# Design review: a minibinder against OARD1

The target is the ADP-ribose glycohydrolase OARD1.

Target sequence: MASSDKETAENSRIKHVNGDLFSCPETDALAHCISEDCRMGAGIAVLFKKKFGGVQELLDQKKSSGEVAVLKRDKRYIYYLITKKKASHKPTYDNLRYSLKAMREHCLHNGVTDISMPRIGCGLDRLEWEEVSAILAEIFEDTDINITVYTL

Starting binder sequence: QELSDEEITIAYQMIAALARNDPDELQRLARRFYRRNPRGFREFYDELLDEIEDPERRQMLRDAMARVQ

Structure prediction before any mutation:
């Protein structure tokens, strides 16, 4: 099916897939949100922790809210958007925006062209997807980076 | 509490079963996870349910939880 991504920026494409995030191409970068303490103790974030490990490696990067921590596994980057101080806190749209800008810069410097993600910041983090998707579109509008958002 | 490697594998398989709309496989996986680690399963269930938009998939997961209790 041809994607109707004309709503996104000229060279940035945001695509939506109803399906399993972890079935995405193994060469896609992955992204999701975590807290500064790198606790991934609940929900689907537990799967990132167990699949990719690296909690101490992430902690050693000493990233704060508004930044991004990164693991490289096999031939892909796994982006951990730091959007809040503690796991029990709620993120802000500003911190999400800053974290996404940091991810964008890392992608551009490292040749990342495809990123798969859930509806970041939504669900338990209670950000509204309409606002998050607008931020995503804005930040990646002037890039050739393809973003695929998975929902169930 | 940390999930074991096997529980993580089951969790991935449950997500795949949901994506395929396969309630029988989801039920089998939920039972295996629950038998191994009921507390870990409940925590995973609560978070996963919040991430599902499709009402039929939400109900499928609820049914699986009801049947393992």
């Amino acid at each position: 099916m041809a994607s109707s991504d004309k709503e996104t920026a000229e060279n940035s494409r945001i695509k939506h897939v109803n399906g399993d995030l972890f079935s995405c191409p193994e060469t896609d970068a992955l992204a999701h949100c975590i807290s500064e303490d790198c606790r991934m103790g609940a929900g689907i974030a537990v799967l990132f922790k167990k699949k990719f490990g690296g909690v101490q490696e992430l902690l050693d990067q000493k990233k704060s809210s508004g930044e991004v921590a990164v693991l490289k596994r096999d031939k892909r980057y796994i982006y951990y958007l730091i959007t809040k101080k503690k796991a029990s806190h709620k993120p802000t749209y500003d911190n999400l925006r800053y974290s996404l800008k940091a991810m964008r810069e890392h992608c551009l410097h490292n040749g990342v062209t495809d990123i798969s993600m859930p509806r970041i910041g939504c669900g338990l983090d209670r950000l509204e997807w309409e606002e998050v998707s607008a931020i995503l579109a804005e930040i990646f509008e002037d890039t050739d980076i393809n973003i695929t958002v998975y929902t169930l | 509490q940390e999930l074991s490697d096997e529980e993580i594998t089951i969790a991935y398989q449950m997500i795949a079963a949901l994506a395929r709309n396969d309630p029988d496989e989801l039920q089998r996986l939920a039972r295996r996870f629950y038998r191994r680690n009921p507390r870990g399963f409940r925590e995973f269930y609560d978070e996963l349910l919040d991430e599902i938009e499709d009402p039929e998939r939400r109900q499928m997961l609820r049914d699986a939880m009801a049947r393992v209790q």

All structures and binding outcomes here come from computation, not from measurement.

## Glu2Asp

Binder Glu2, in the opening loop, forms a salt bridge with target Lys49. For this binder, Glu2Asp is predicted to be binding-neutral, so the starting design remains the incumbent. The shorter aspartate holds no lasting contact, which suggests the bridge contributes little.

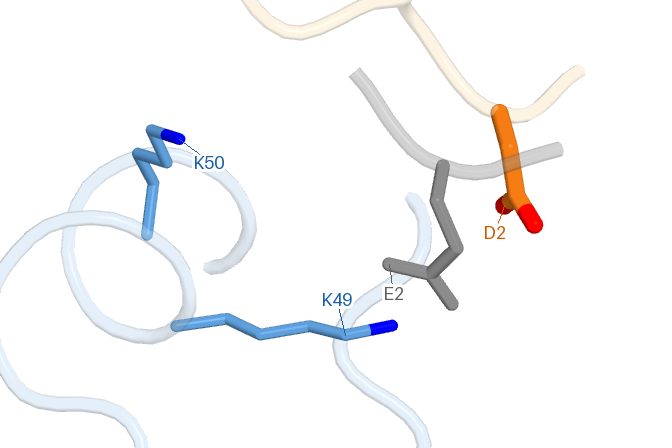
Glu2Asp near target Lys49 and Lys50, with the old side chain gray, the new one orange and target residues blue. Each close-up shows one of several predicted models, with close polar atoms joined by dashes; the description keeps to bonds found in a majority of the models.

## Glu2Ser/Glu53Gln

Binder Glu2 pairs with target Lys49, while Glu53, in the loop after helix 3, pairs with target Arg119, touches Thr151 and makes a backbone hydrogen bond with Leu152. With both edits applied, predicted binding is maintained, and the incumbent stays. Ser2 has no stable partner. Gln53 hydrogen-bonds to Arg119 and keeps the backbone bond, so neither charge appears essential.

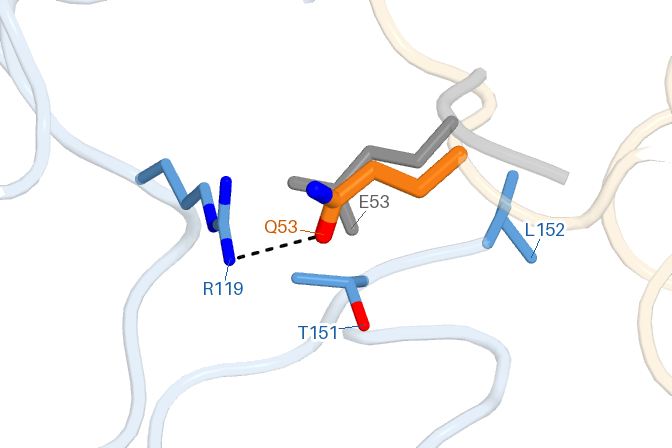
Glu53Gln beside target Arg119, Thr151 and Leu152.

## Glu47Leu/Glu51Ser

In binder helix 3, Glu47 lies against target Ala42, Gly43 and Leu124, and Glu51 grazes target Ile44 and Leu152. The candidate looks like a wash in the model and is not kept. The new leucine covers the same residues as Glu47, and Ser51 only brushes Leu152. Similar coverage may explain the similar result.

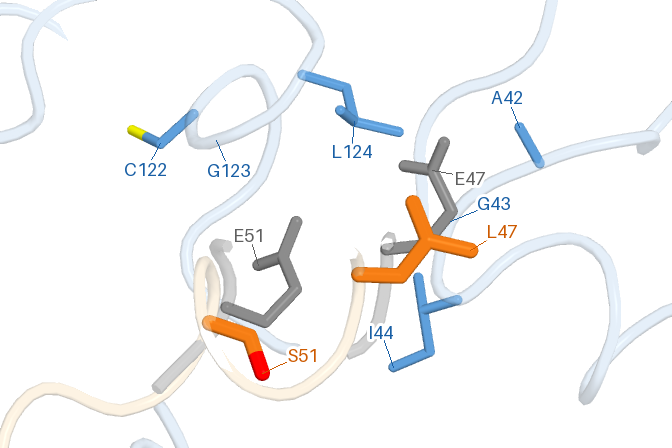
Glu47Leu/Glu51Ser among target Ala42, Gly43, Ile44 and Leu124.

## Glu53Val/Arg57Asn

Binder Glu53 contacts target Arg119, Thr151 and Leu152, and Arg57, in helix 4, hydrogen-bonds to target Asn18. The pair improves predicted affinity and becomes the incumbent. Val53 gives up the salt bridge but retains the Thr151 contact and the backbone bond to Leu152. Asn57 still reaches Asn18 and also meets Leu152. Compact side chains may fit better around the target's C-terminus, though neither edit can be credited alone.

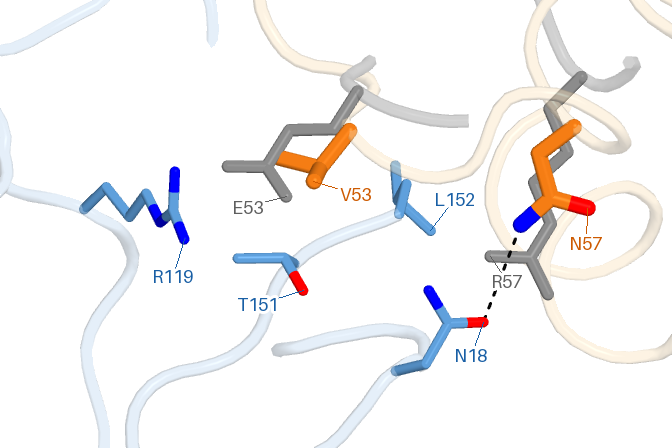
Glu53Val/Arg57Asn with target Asn18, Arg119, Thr151 and Leu152.

## Asp5Asn/Tyr12Phe

In binder helix 1, Asp5 forms a salt bridge with target Lys50. Tyr12 rests on target Phe22, Leu47 and Lys51 and hydrogen-bonds to the Leu47 backbone. The computed effect on binding is neutral, leaving the incumbent in place. Asn5 hydrogen-bonds to Lys50, while Phe12 loses its hydrogen bond but touches Phe22, Leu47 and Lys50. The ring probably matters more here than the hydroxyl.

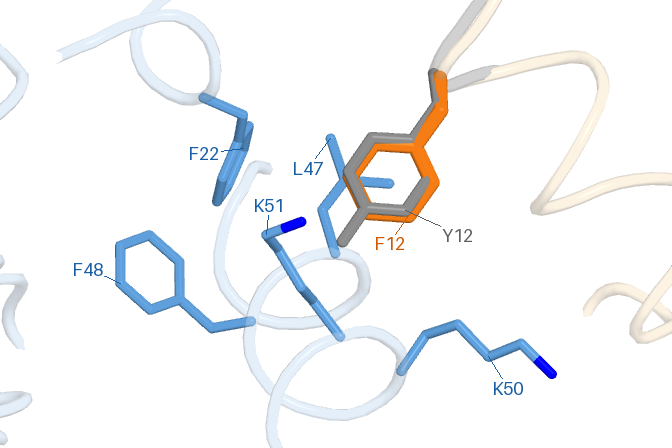
Tyr12Phe against target Phe22, Leu47, Lys50 and Lys51.

## Ile15Val

Binder Ile15, in helix 1, touches target Asp20 and Leu152. Predicted binding is flat against the incumbent, which stands. Val15 keeps only Asp20, while binder Tyr12 gains contact with target Lys50 and a hydrogen bond to the Lys51 backbone. Those gains may offset the missing methyl group.

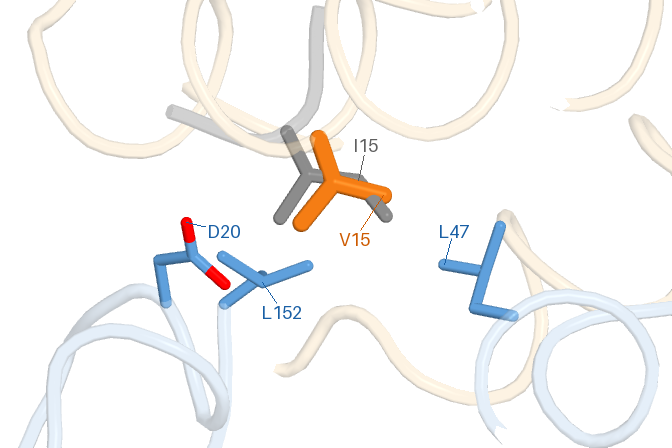
Ile15Val near target Asp20, Leu47 and Leu152.

## Ala19Tyr/Glu51Ala

Binder Ala19, in helix 1, sits against target Gly19 and Asp20, and Glu51 lightly touches target Ile44 and Leu152. For this binder, the pair is expected to hinder binding and is dropped. The model cannot place the candidate reliably, so its contacts are unknown. Tyrosine may be too large for the space alanine occupies, but Glu51Ala could also contribute.

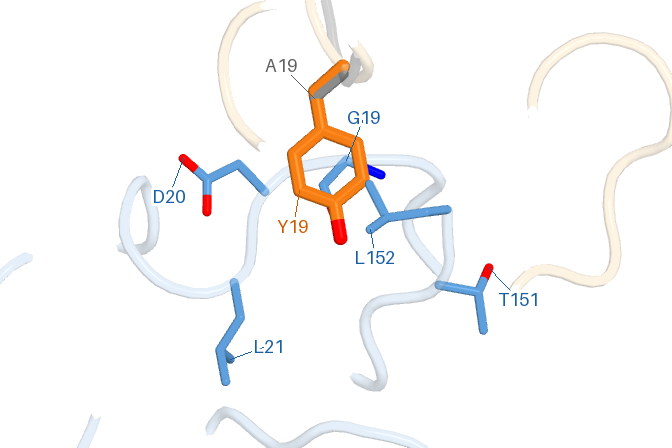
Ala19Tyr near target Gly19, Asp20 and Leu152, with the candidate laid onto the earlier design's pose.

## Leu3Tyr

In the incumbent, binder Leu3 lies in the opening loop without a consistent target contact. With Leu3Tyr applied, predicted binding is greatly enhanced, and the candidate takes over as incumbent. Tyr3 rests on target Val46. Its broad ring plausibly covers this hydrophobic helix residue better than leucine does.

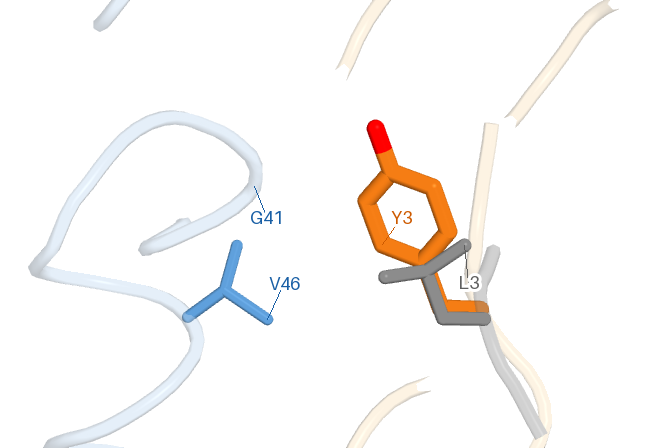
Leu3Tyr beside target Gly41 and Val46.

## Tyr3Arg/Leu48Tyr

Binder Tyr3 covers target Val46, and Leu48, in helix 3, only skims target Leu152. In the model, this candidate looks like a large step backward and is discarded. Arg3 makes only glancing contact with target Gly41 and Val46. Tyr48 hydrogen-bonds to the backbone of target Gly43 and Ile44, but binder Tyr12 loses its hydrogen bond and Ile15 loses its contacts. Removing the ring at position 3 and displacing helix 1 are both possible causes.

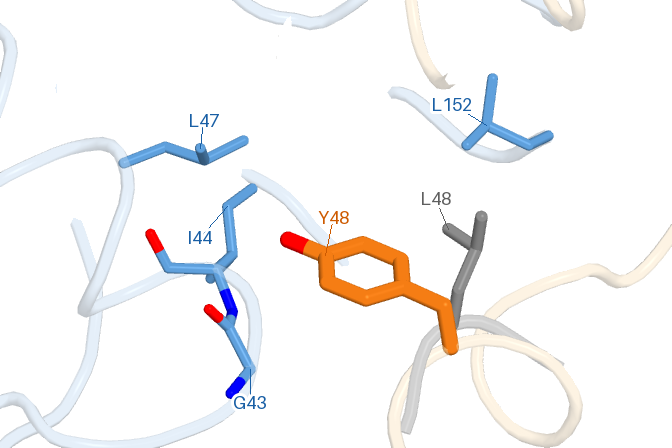
Leu48Tyr near target Gly43, Ile44, Leu47 and Leu152.

## Ala11Gly

Binder Ala11, in helix 1, just reaches target Leu47. The edit weakens predicted affinity and is not carried forward. Gly11 has no persistent contact. Glycine removes a methyl group and tends to destabilize helices, and either could account for the loss.

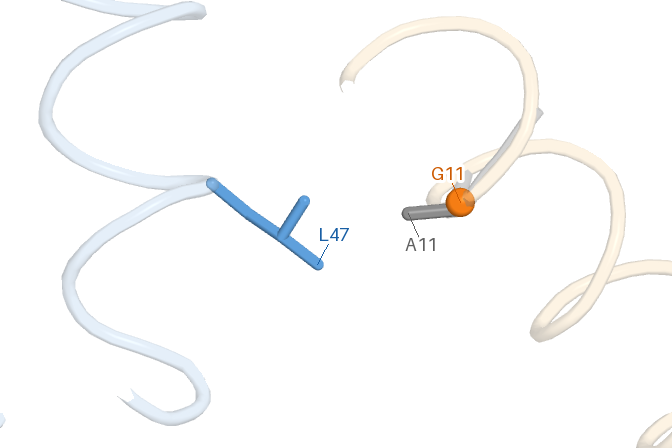
Ala11Gly opposite target Leu47.

## Ile15Val

Binder Ile15 still touches target Asp20 and Leu152, now in an incumbent carrying Tyr3. The modelled effect on binding is neutral, so isoleucine stays. Val15 keeps both contacts this time, and helix 3 gains contacts with target Ile44 and Leu124. Either branched side chain seems adequate.

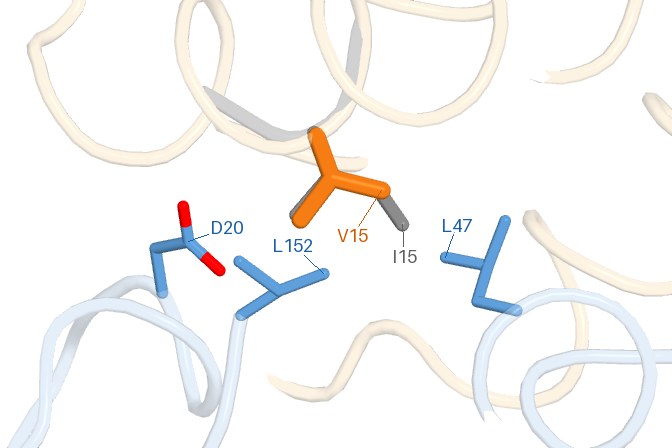
Ile15Val with target Asp20, Leu47 and Leu152.

## Ile8Ala/Ala19Ile

In binder helix 1, Ile8 lies against target Val46 and Lys50, and Ala19 against target Gly19 and Asp20. Predicted binding is sharply down, and the incumbent holds. Ala8 loses Val46, while Ile19 adds target Leu152. The binder's Asp5 salt bridge, Tyr12 hydrogen bond and Ile15 contact with Asp20 all disappear. Less bulk at one end and more at the other may unseat the helix, though the edits are not separated.

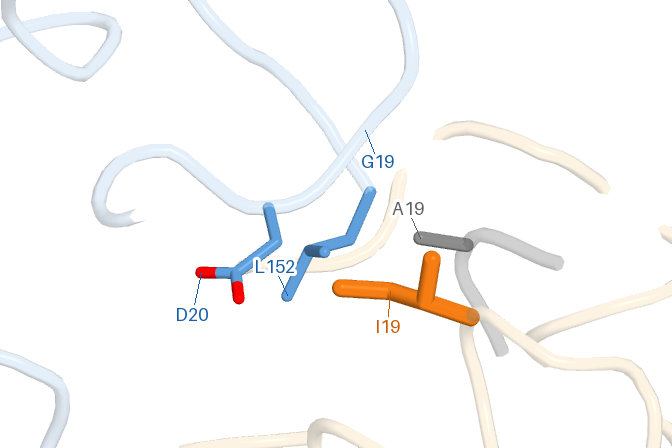
Ala19Ile against target Gly19, Asp20 and Leu152.

## Tyr3Phe

Binder Tyr3 sets its ring on target Val46. For this binder, Tyr3Phe is predicted to hinder binding severely and is set aside. Phe3 still touches Val46, and elsewhere binder Asp50 loses its salt bridge with target Arg126. The hydroxyl appears important, but it has no identified hydrogen-bond partner on the target, and the contacts do not explain so large a drop.

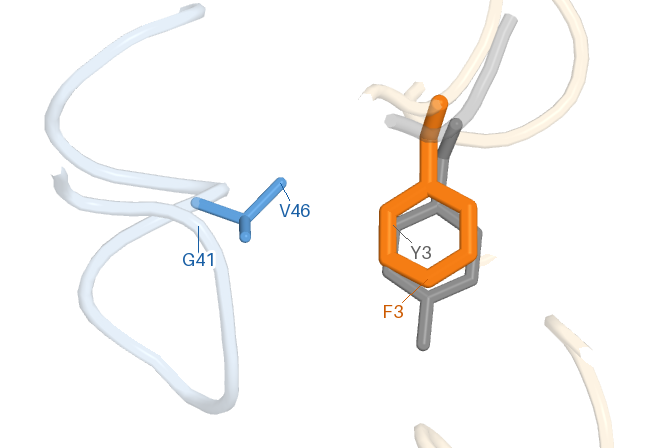
Tyr3Phe beside target Gly41 and Val46.

## Asp50Leu/Ile52Val

Binder Asp50, in helix 3, pairs with target Arg126, and Ile52, in the following loop, touches target Leu152. With both edits applied, binding is expected to be enhanced, making this candidate the incumbent. Leu50 lies against target Gly123 and Leu124. Val52 keeps Leu152, which binder Leu18 now also reaches. Nonpolar contact may be worth more than an exposed salt bridge, although the gain belongs to the pair.

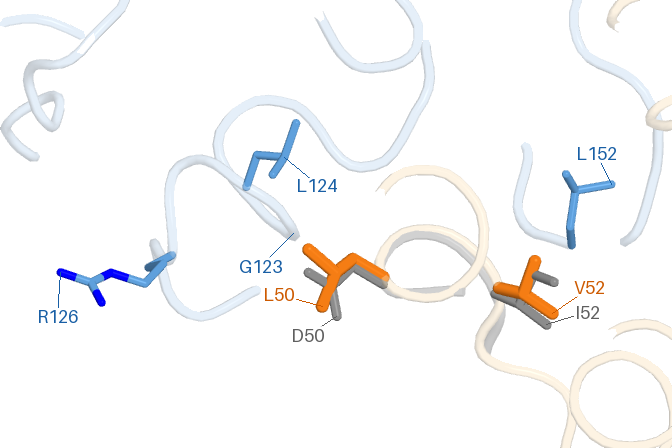
Asp50Leu/Ile52Val with target Gly123, Leu124, Arg126 and Leu152.

## Arg39Glu

Binder Arg39, in helix 3, has no regular contact with the target. The candidate looks like a wash in the prediction and is not adopted. Glu39 also stays clear, which probably explains why reversing the charge matters so little.

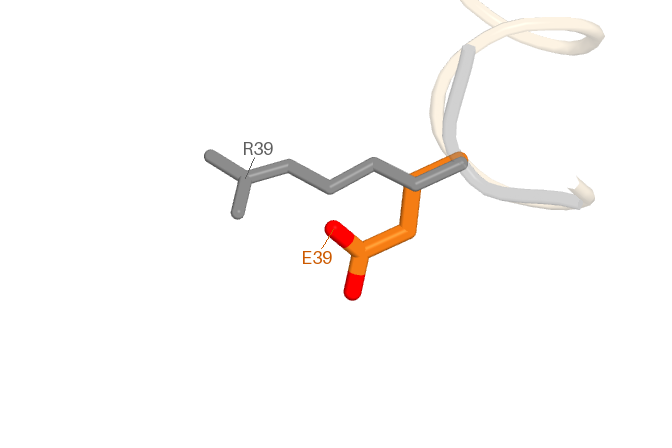
Arg39Glu, with no target residue close enough to be drawn.

## Glu47Ala

Binder Glu47 touches target Ala42 and Leu124 and hydrogen-bonds to the Gly43 backbone. The edit improves predicted affinity and joins the incumbent. Ala47 keeps only Leu124, but binder Ile8 gains target Leu47, and binder Glu51 gains a backbone hydrogen bond with target Leu152. A small side chain may let the binder settle closer. That would fit the neutral result of the earlier candidate with leucine here, which removes the charge but keeps the bulk.

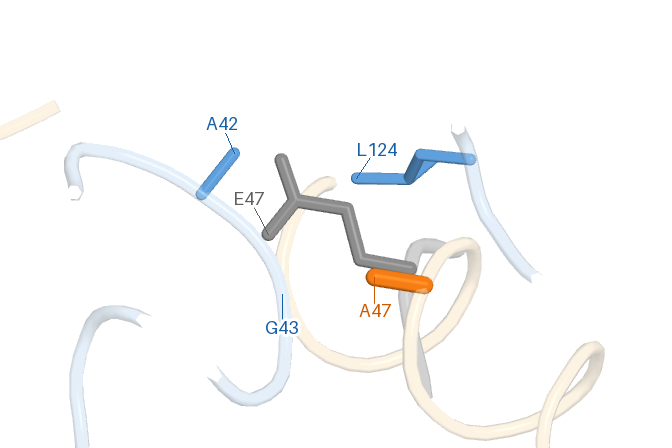
Glu47Ala near target Ala42, Gly43 and Leu124.

## Ala11Gly/Asn57Arg

Binder Ala11 brushes target Leu47, and Asn57 touches target Leu152. The computed effect on binding is detrimental, so the incumbent remains. Gly11 loses its contact, while Arg57 keeps Leu152 and hydrogen-bonds to target Asn18. Binder Ile8 parts from Leu47, and Ile15 and Glu51 lose their hold on Leu152. Since Ala11Gly is unfavorable alone, arginine need not be responsible.

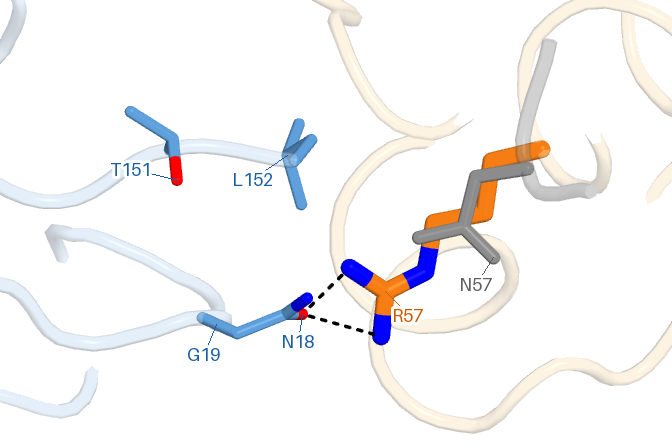
Asn57Arg near target Asn18, Thr151 and Leu152.

## Val53Trp/Asn57Gln

Binder Val53 touches target Thr151 and shares a backbone hydrogen bond with Leu152, which binder Asn57 also contacts. Modelled binding is down against the incumbent, and neither edit is kept. Trp53 adds target Arg119 and Cys122, and Gln57 adds a hydrogen bond to Asn18. However, binder Ile15 and Glu51 again lose Leu152. The larger side chains may gain local contacts at the expense of the fit around the target's terminus.

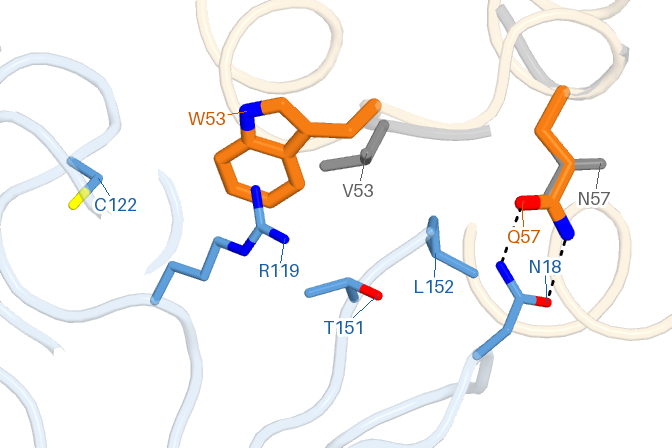
Val53Trp/Asn57Gln among target Asn18, Arg119, Cys122, Thr151 and Leu152.

## Gln1Tyr/Val52Glu

Binder Gln1, at the N-terminus, makes a backbone hydrogen bond with target Gly41, and Val52 lies against target Leu152. For this binder, the pair is predicted to hinder binding greatly, and the incumbent is retained. No dependable bound arrangement emerges. A carboxylate could be costly beside the hydrophobic Leu152, but a contribution from Tyr1 cannot be excluded.

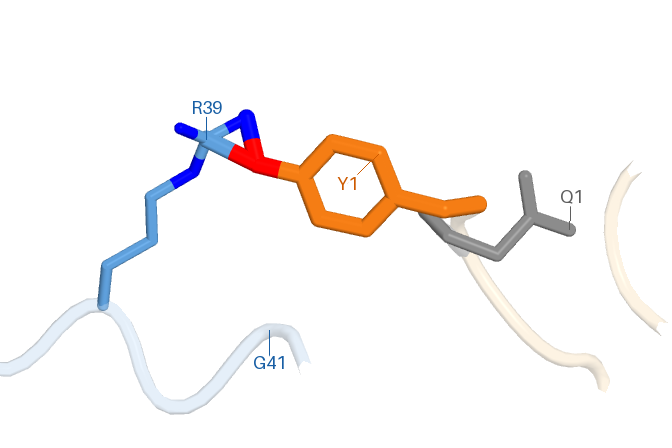
Gln1Tyr near target Arg39 and Gly41.

## The final design

The best design carries Leu3Tyr/Glu47Ala/Asp50Leu/Ile52Val/Glu53Val/Arg57Asn. It is predicted to bind far better than the starting design, and its interface is modelled with confidence.

Final binder sequence: QEYSDEEITIAYQMIAALARNDPDELQRLARRFYRRNPRGFREFYDALLLEVVDPENRQMLRDAMARVQ

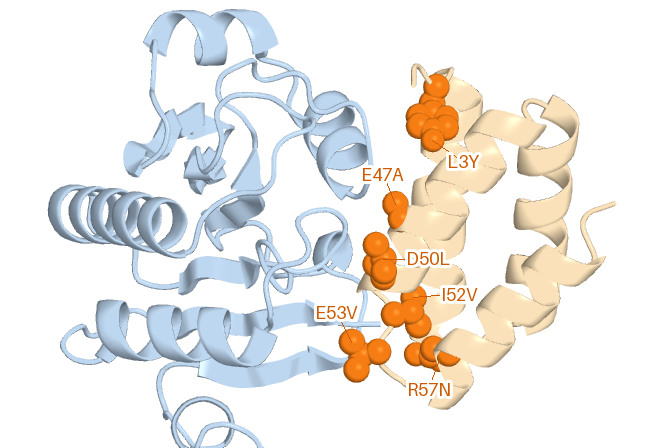
The final complex, with the target pale blue, the binder pale orange and side chains that differ from the start shown as orange spheres.

## What this target wants from a binder

Against the target helix bearing Val46, Leu47 and Lys50, the predictions favor tyrosine at binder position 3, the strongest single-edit gain. Even phenylalanine is a poor substitute. Binder helix 1 continues that surface with isoleucine at 8, alanine rather than glycine at 11, an aromatic ring at 12 and isoleucine or valine at 15. Alanine is the safest choice at 19, facing target Gly19 and Asp20, since both candidates with larger residues there fare worse, each with a second edit.

Around target Leu124, the predictions favor alanine at binder position 47 and leucine at 50, the latter tested together with valine at 52. Target Leu152 is the hub of the interface. It meets the side chains of binder residues 15, 18, 52 and 57 and the backbone of 51, 53 and 54. The favored combination nearby is compact and uncharged, with valines at 52 and 53 and asparagine at 57.

The predictions argue against extra bulk around Leu152 and, less certainly, against a charge at binder position 52 or a smaller residue at 8. The salt bridges from binder positions 2, 5, 50 and 53 each appear replaceable. Added contacts are worth having only when helix 1 stays seated and the hold on Leu152 survives.